User: The target is a Dabb family protein from Mycobacteriales.

Target sequence: MIKHVVAFKFRSEISDLDQQYIFAALNSFPDDYPTMRNWTLAPNSSNRDDTMSHAFIVEFDTRADLDAYLTGAAHEKFVQEVWRPAVKTQIIVTLESVGSIADSE

Starting nanobody, numbered sequentially: QVQLQESGGGLVQAGGSLRLSCTYSGQTYRILRIGWFRQAPGKERETVATIKMLLGGTQYADAVKGRFTISRDNAKDTVYLEMNSLKPEDTAVYYCASLDGFKPTNIFDNWGQGTQVTVSS

Co-folded model of the target and the binder:
């Protein structure tokens, strides 16, 4: 199980309408990438840290499924034409399960 | 899918103005760019202007710079081509087309029916 987490904040010039357009595009990803599981996109509701305004979280069964998404030409086009121009800052983490102490890996 | 519908064509005198509209519908979040293209009889279709759906970045053919303006109104799901200082050589069928951001290709592969613009001398 691979969890891919992206927390982000839009650039100040991105209008509310353009933000909604990007949210609709992001929320359509599971329809275009059937290997995606448990897709979540939500605003940051923390009262302790508001550095990032939103995050999305998605799971893949394998590293290969994640890599196919990340390296695909369609993903790269979206990143270059939409994401990088719109996003001021982001933190990206990719999480993999570790075995329990009893099962040790 | 995405559907495109052009309107606003017609007959106009040289030096006149016309505004074309391209209304888009369907899976509109897939649209990365919309462009206006034109084809005169016996000529190849050529790019007139394009707009990015996010942030509104525009490009224009040299022949129309300073005379034509592409813009969008996302609240009405419409892209406009405002054409000023029209010349007889602007006479053509004008098409709007969209570029799908979720396909690996970088081509406009979805086209409207076209609208005739005729500029008389």
């Amino acid at each position: 199980m691979i969890k891919h987490v992206v927390a982000f904040k839009f650039r100040s010039e991105i209008s509310d309408l353009d933000q909604q357009y990007i949210f609709a595009a992001l929320n359509s990803f599971p329809d275009d990438y059937p290997t995606m599981r448990n897709w979540t996109l939500a605003p940051n509701s923390s009262n302790r840290d508001d550095t990032m305004s939103h995050a999305f979280i998605v799971e893949f069964d394998t590293r290969a499924d994640l890599d196919a998404y990340l390296t695909g030409a369609a993903h790269e086009k979206f990143v270059q034409e939409v994401w990088r121009p719109a996003v001021k800052t982001q933190i990206i983490v990719t999480l993999e399960s570790v075995g329990s102490i009893a099962d040790s890996e | 899918q995405v559907q495109l519908q052009e309107s606003g064509g017609g007959l106009v005198q040289a030096g006149g103005s016309l505004r074309l509209s391209c209304t888009y519908s369907g899976q509109t979040y897939r649209i990365l760019r919309i462009g206006w293209f034109r084809q005169a009889p016996g000529k190849e279709r050529e790019t007139v202007a394009t707009i990015k759906m996010l942030l509104g970045g525009t490009q224009y053919a040299d022949a129309v710079k300073g005379r034509f303006t592409i813009s969008r109104d996302n609240a009405k799901d419409t892209v406009y081509l405002e054409m000023n200082s029209l010349k007889p050589e602007d006479t053509a069928v004008y098409y709007c087309a969209s570029l799908d951001g979720f396909k690996p290709t970088n081509i406009f592969d979805n086209w409207g029916q076209g609208t005739q613009v005729t500029v008389s001398s």

Model: All structures and binding changes here are computational predictions, not laboratory measurements.

User: The binder's L55, in CDR2, packs against the target's I14 and P85. What does L55→E do?

Model: The modelled interface deteriorates sharply, and the mutant has no reliable pose. A charged carboxylate is probably a poor substitute for leucine between two nonpolar side chains. The starting design remains the current lead.

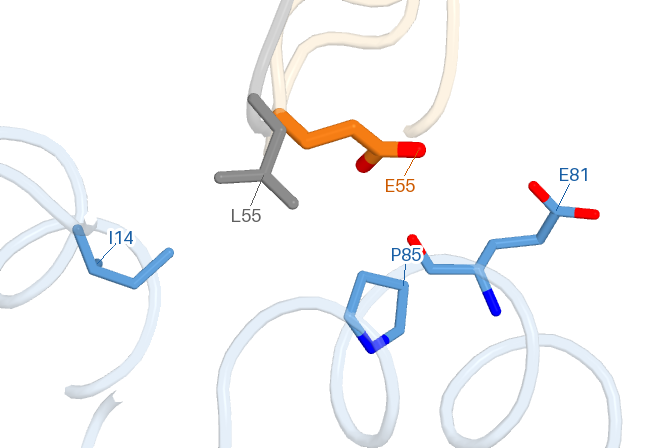
L55→E overlaid on the earlier pose near target I14, E81 and P85, with the old side chain gray, the new one orange and target residues blue. The close-ups each come from a single predicted structure, whose polar contacts are dashed; some don't hold up in repeat predictions, and the text doesn't count them.

User: Its neighbor L54 rests on the target's D18, I22 and V82. How does L54→G fare?

Model: The modelled interface deteriorates, with no convincing placement of the binder. Glycine has no side chain to cover I22 and V82, and it may also loosen the loop.

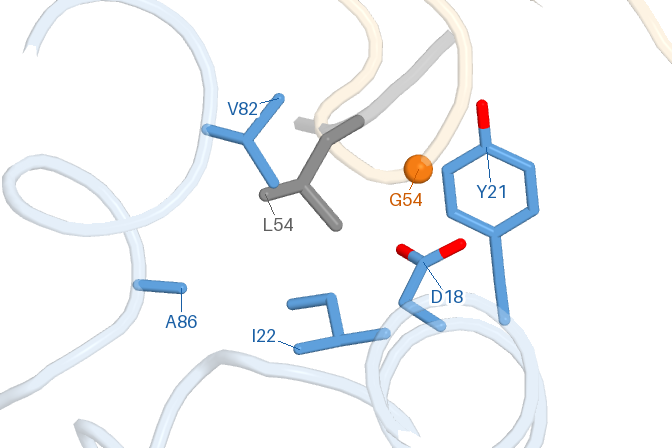
L54→G with target D18, Y21, I22, V82 and A86.

User: In CDR1, Y29 lies against the target's A24, A25 and S28. What about Y29→K?

Model: This mutant's modelled interface also deteriorates, and its pose is uncertain. Those small residues likely offer a flat helical surface that suits a ring better than a flexible, charged chain.

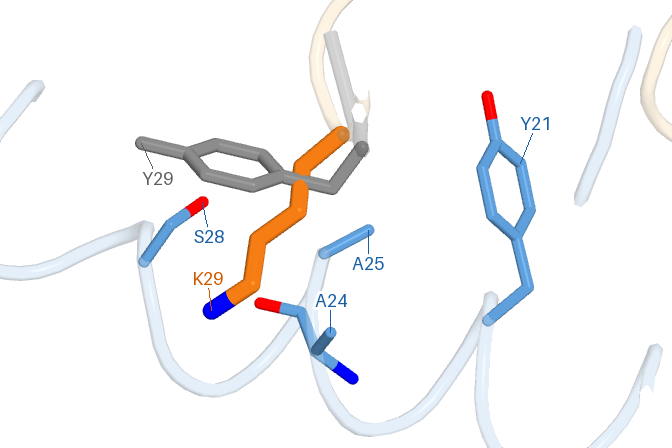
Y29→K overlaid on the earlier pose, with target Y21, A24, A25 and S28.

User: L32, also in CDR1, packs against the target's K77 and E81. What happens with L32→K?

Model: There is a large deterioration in the modelled interface, and no dependable pose emerges. Lysine could in principle pair with E81, but it would also sit near the positive K77. Leucine's fit against the carbon portions of those side chains may matter more.

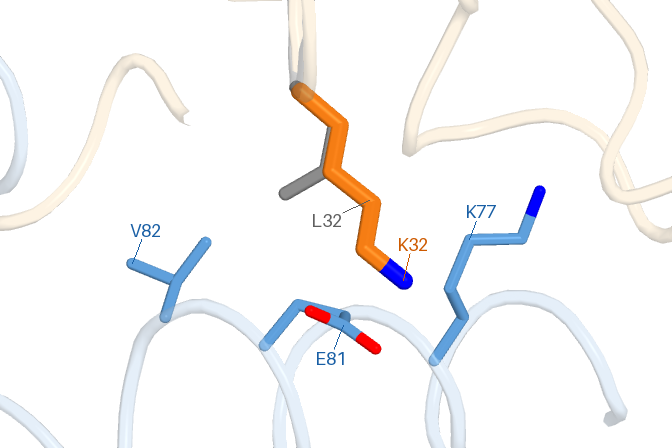
L32→K overlaid on the earlier pose, with target K77, E81 and V82.

User: K52 in CDR2 forms a salt bridge with the target's E81. And K52→R?

Model: The modelled interface improves. Arginine keeps the salt bridge, packs against E81 and hydrogen-bonds to its backbone. Its broad guanidinium group has more hydrogen-bond donors, which probably lets it hold one residue in several ways. This mutant becomes the current lead.

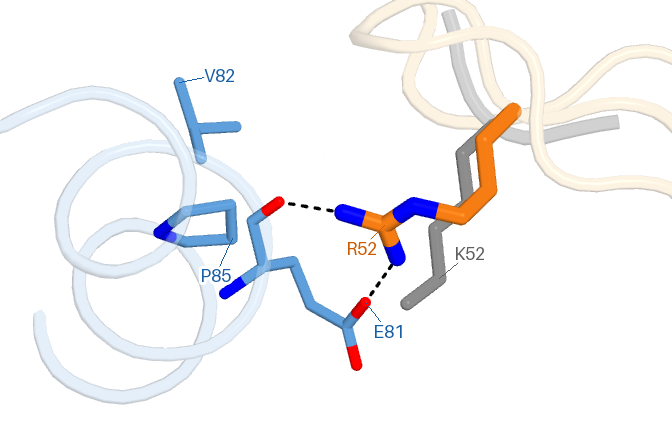
K52→R with target E81, V82 and P85.

User: G101 in CDR3 only grazes the target's A74 and K77. What comes of G101→L?

Model: The modelled interface improves greatly. L101 packs against the target's F78 and V82, and the binder's F102 now reaches F78 too. Leucine appears to fill a hydrophobic space that glycine leaves empty. The current lead now carries both R52 and L101.

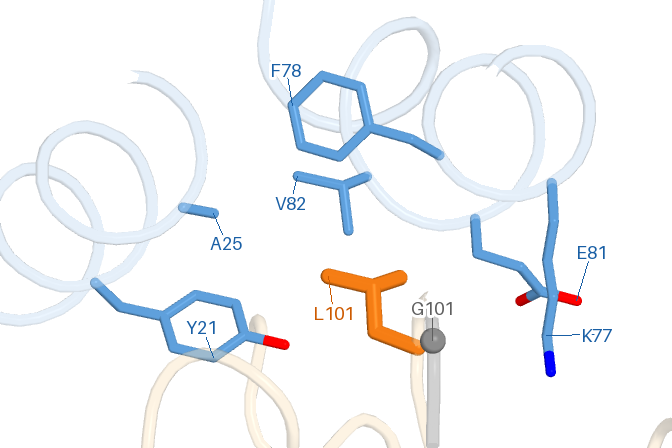
G101→L with target Y21, A25, K77, F78, E81 and V82.

User: In the current lead, CDR1's R33 just brushes the target's E81. How does R33→F compare?

Model: It makes the modelled interface deteriorate. F33 finds no lasting contact with the target, although the binder's L55 picks up P85. Arginine forms a salt bridge with E81 in the starting design, so its charge may still help from a distance.

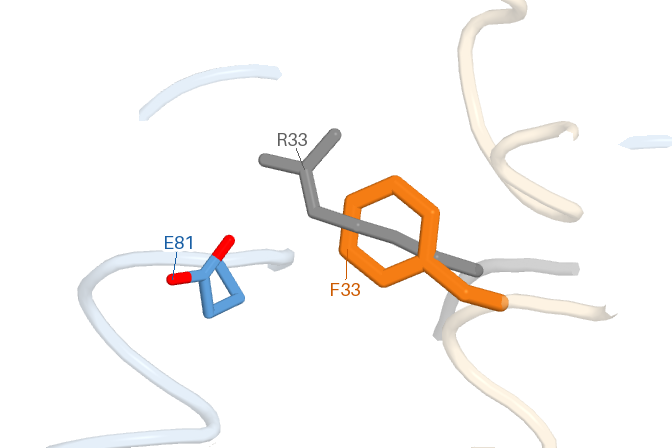
R33→F with target E81.

User: L55 now sits against the target's E13 and I14. What does L55→W give?

Model: A deterioration of the modelled interface. Tryptophan spreads over the target's I14, D18, I22, P85 and A86. Elsewhere, the binder's F102 trades F78 for D32, and its framework residue N74 loses contact with the target's L17. The bulky ring may shift the whole binder, so touching more residues need not mean fitting better.

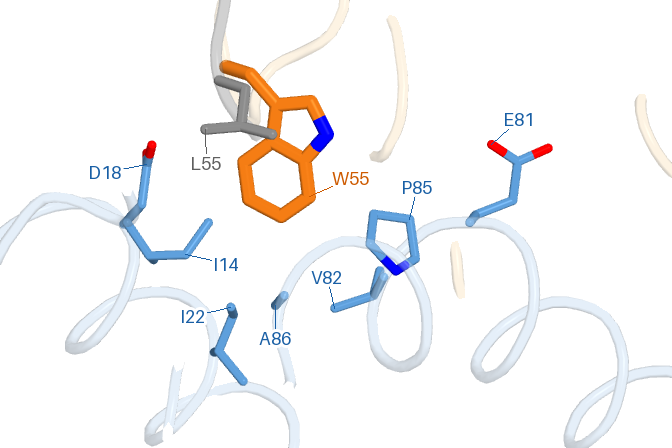
L55→W with target I14, D18, I22, E81, V82, P85 and A86.

User: F102 in CDR3 packs against the target's A25, F29 and F78. What about F102→S?

Model: The modelled interface is essentially unchanged, and the current lead keeps F102. Serine only skims the target's D32 and A74. The binder's N74 leaves L17, and its N106 loses a hydrogen bond to the target's K77. The contacts don't explain why these losses cost so little.

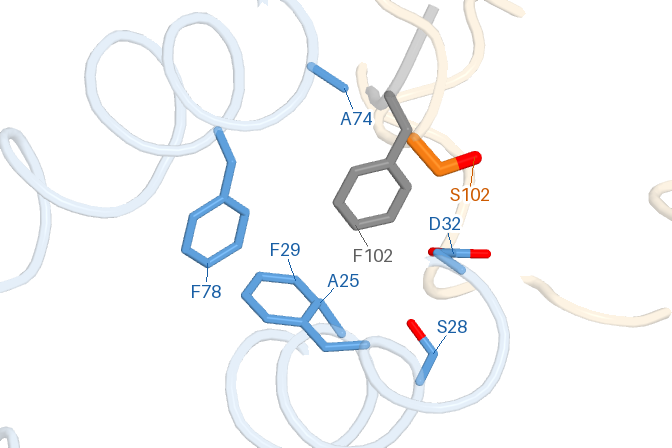
F102→S with target A25, S28, F29, D32, A74 and F78.

User: The binder's L32 now packs only against the target's E81. How does L32→I do?

Model: The modelled interface deteriorates markedly. Isoleucine still touches E81, but the binder's F102 gives up F78 and gains D32. Branching closer to the backbone might disturb the neighboring CDR3, though the local contacts hardly account for so large an effect.

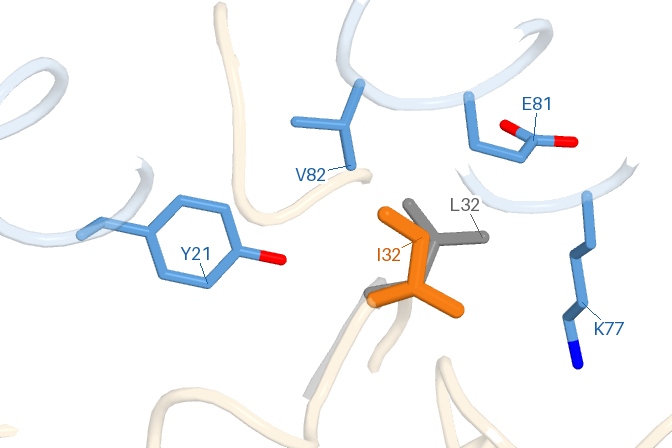
L32→I with target Y21, K77, E81 and V82.

User: L54 still covers the target's D18, I22 and V82. What follows from L54→K?

Model: The modelled interface deteriorates severely, leaving no trustworthy pose. D18 offers a possible charge partner, but burying a charge against I22 and V82 probably costs more than that pairing could return.

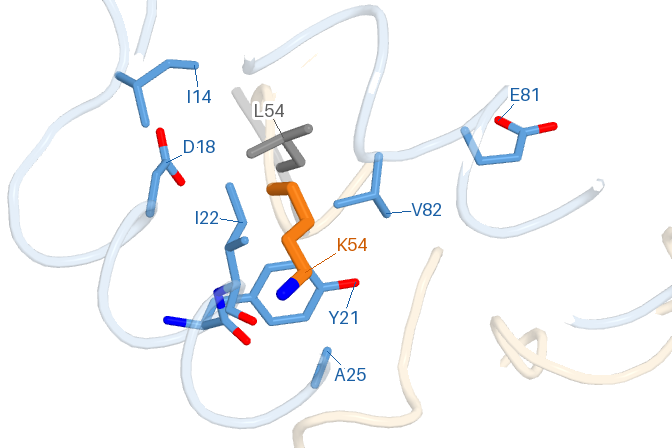
L54→K overlaid on the earlier pose, with target I14, D18, Y21, I22, A25, E81 and V82.

User: Back at F102, against the target's A25, F29 and F78, what does F102→V do?

Model: It brings a steep deterioration in the modelled interface. Valine touches the target's F29 and D32. The binder's L55 gains P85 and a backbone hydrogen bond with D18, and its P104 meets A74. However, its Y29 loses A25, L101 loses V82 and N106 loses its bond to K77. Since serine is tolerated, losing the ring cannot be the whole cause, and valine's branched shape may displace the loop.

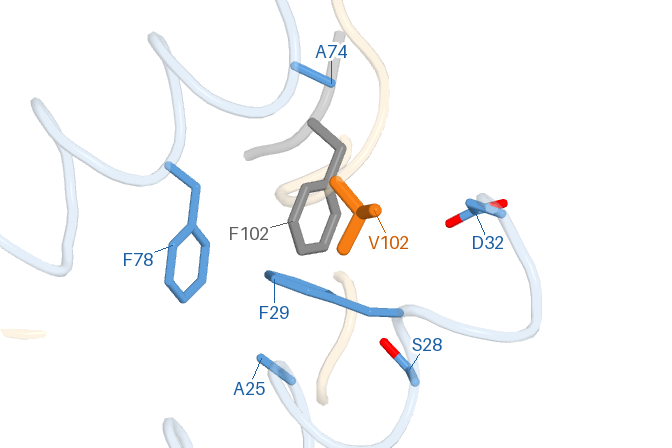
F102→V with target A25, S28, F29, D32, A74 and F78.

User: The binder's L101 packs against the target's F78 and V82. And L101→I?

Model: Here the modelled interface deteriorates. Isoleucine reaches the same two residues, but the binder's N106 no longer hydrogen-bonds to K77. The serine mutant at 102 tolerates losing that bond, so a poorer fit of the side chain is the likelier reason.

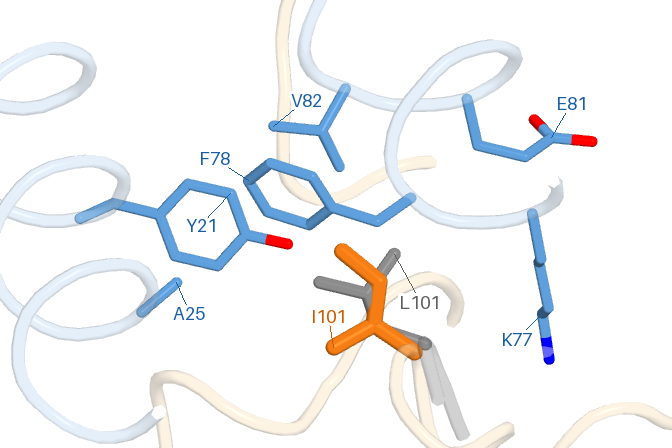
L101→I with target Y21, A25, K77, F78, E81 and V82.

User: What if F102→G replaces the ring that lies on the target's A25, F29 and F78?

Model: The modelled interface deteriorates heavily. Like serine, glycine makes only glancing contact with the target's D32 and A74, and the binder's N106 loses its bond to K77. The binder's L101 also comes off V82, as it does with valine but not with serine. This suggests that position 102 matters partly for keeping L101 seated.

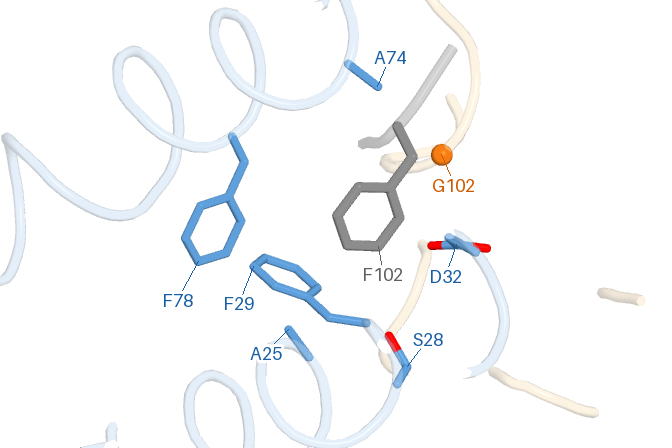
F102→G with target A25, S28, F29, D32, A74 and F78.

User: How about L54→F, where leucine meets the target's D18, I22 and V82?

Model: The modelled interface deteriorates with this mutation. Phenylalanine keeps those partners and adds Y21 and A86. The binder's L101 gains Y21 and its L55 gains a backbone hydrogen bond with D18, but M53 loses Y21 and L55 loses I14. The ring seems to make room at its neighbors' expense.

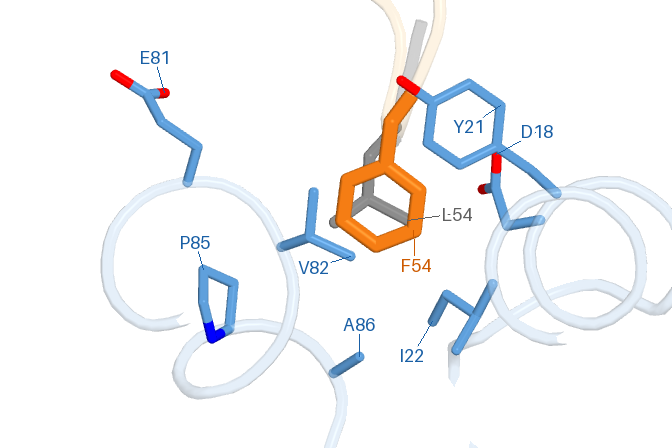
L54→F with target D18, Y21, I22, E81, V82, P85 and A86.

User: With L55 lying against the target's E13 and I14, what is the effect of L55→S?

Model: A large deterioration of the modelled interface. Serine holds no stable contact. The binder's I31 and R52 lose their backbone hydrogen bonds with Y21 and E81 respectively, and its M53 leaves Y21. New contacts do not compensate: binder L32 with target K77, binder R72 with target D18, and binder D77 with target Y21. Leucine probably steadies this edge of the interface.

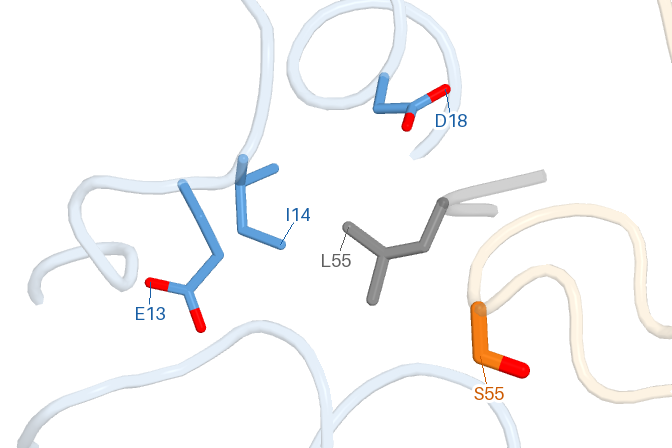
L55→S with target E13, I14 and D18.

User: And L54→V, again starting from contacts with the target's D18, I22 and V82?

Model: The modelled interface deteriorates strongly. Valine touches Y21 and I22 but no longer D18 or V82. The binder's L55 gains P85 and its R72 forms a salt bridge with D18, while its N74 loses L17 and F102 loses F78. Valine is likely too short to span the two sides of this site.

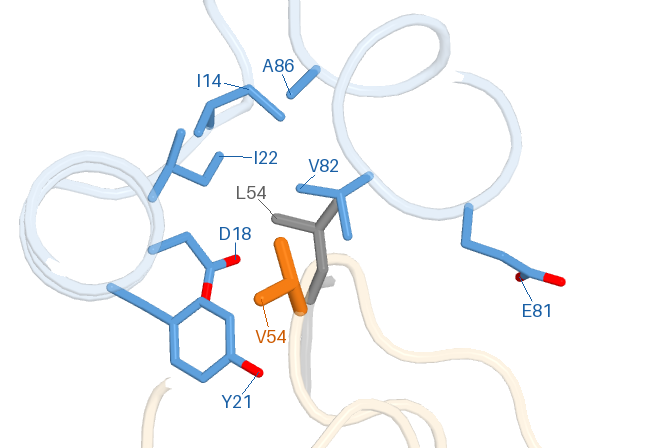
L54→V with target I14, D18, Y21, I22, E81, V82 and A86.

User: Which design is best overall?

Model: The one carrying K52→R and G101→L. Its modelled interface improves greatly on the start, though the prediction is only moderately confident.

Final sequence: QVQLQESGGGLVQAGGSLRLSCTYSGQTYRILRIGWFRQAPGKERETVATIRMLLGGTQYADAVKGRFTISRDNAKDTVYLEMNSLKPEDTAVYYCASLDLFKPTNIFDNWGQGTQVTVSS

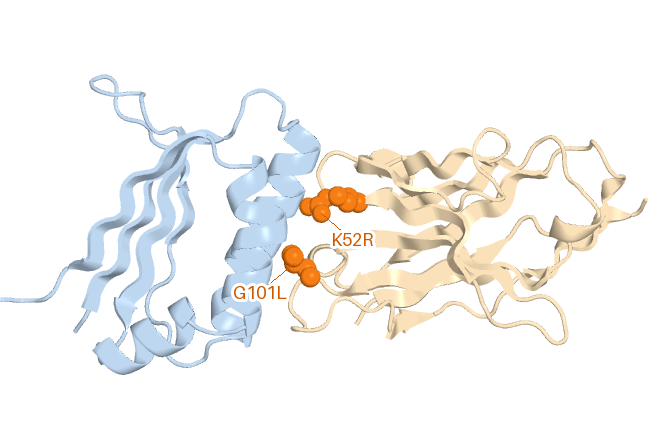
The final complex, with the target pale blue, the binder pale orange and the side chains at K52→R and G101→L as orange spheres.

User: What does this target want from a binder?

Model: The predictions favor well-fitted hydrophobic side chains on its largely helical face. On the binder, that means leucine at 101 against the target's F78 and V82, at 54 against I22 and V82, at 55 against I14, and at 32 against E81. Y29 suits the small residues around the target's A25. F102 covers the target's F29 and F78, although serine does about as well.

Among polar contacts, the predictions favor arginine at 52 for the target's E81, with R33 kept nearby. The final model also pairs the binder's R30 with the target's D32, hydrogen-bonds the I31 backbone to Y21, and surrounds K77 with hydrogen bonds from CDR3, though no mutant tests these directly.

The predictions disfavor the charged replacements tried at 29, 32, 54 and 55, small side chains or bulky rings at 54 and 55, and glycine or valine at 102. Even isoleucine falls short of leucine at 32 and 101, so shape appears to matter as well as hydrophobicity.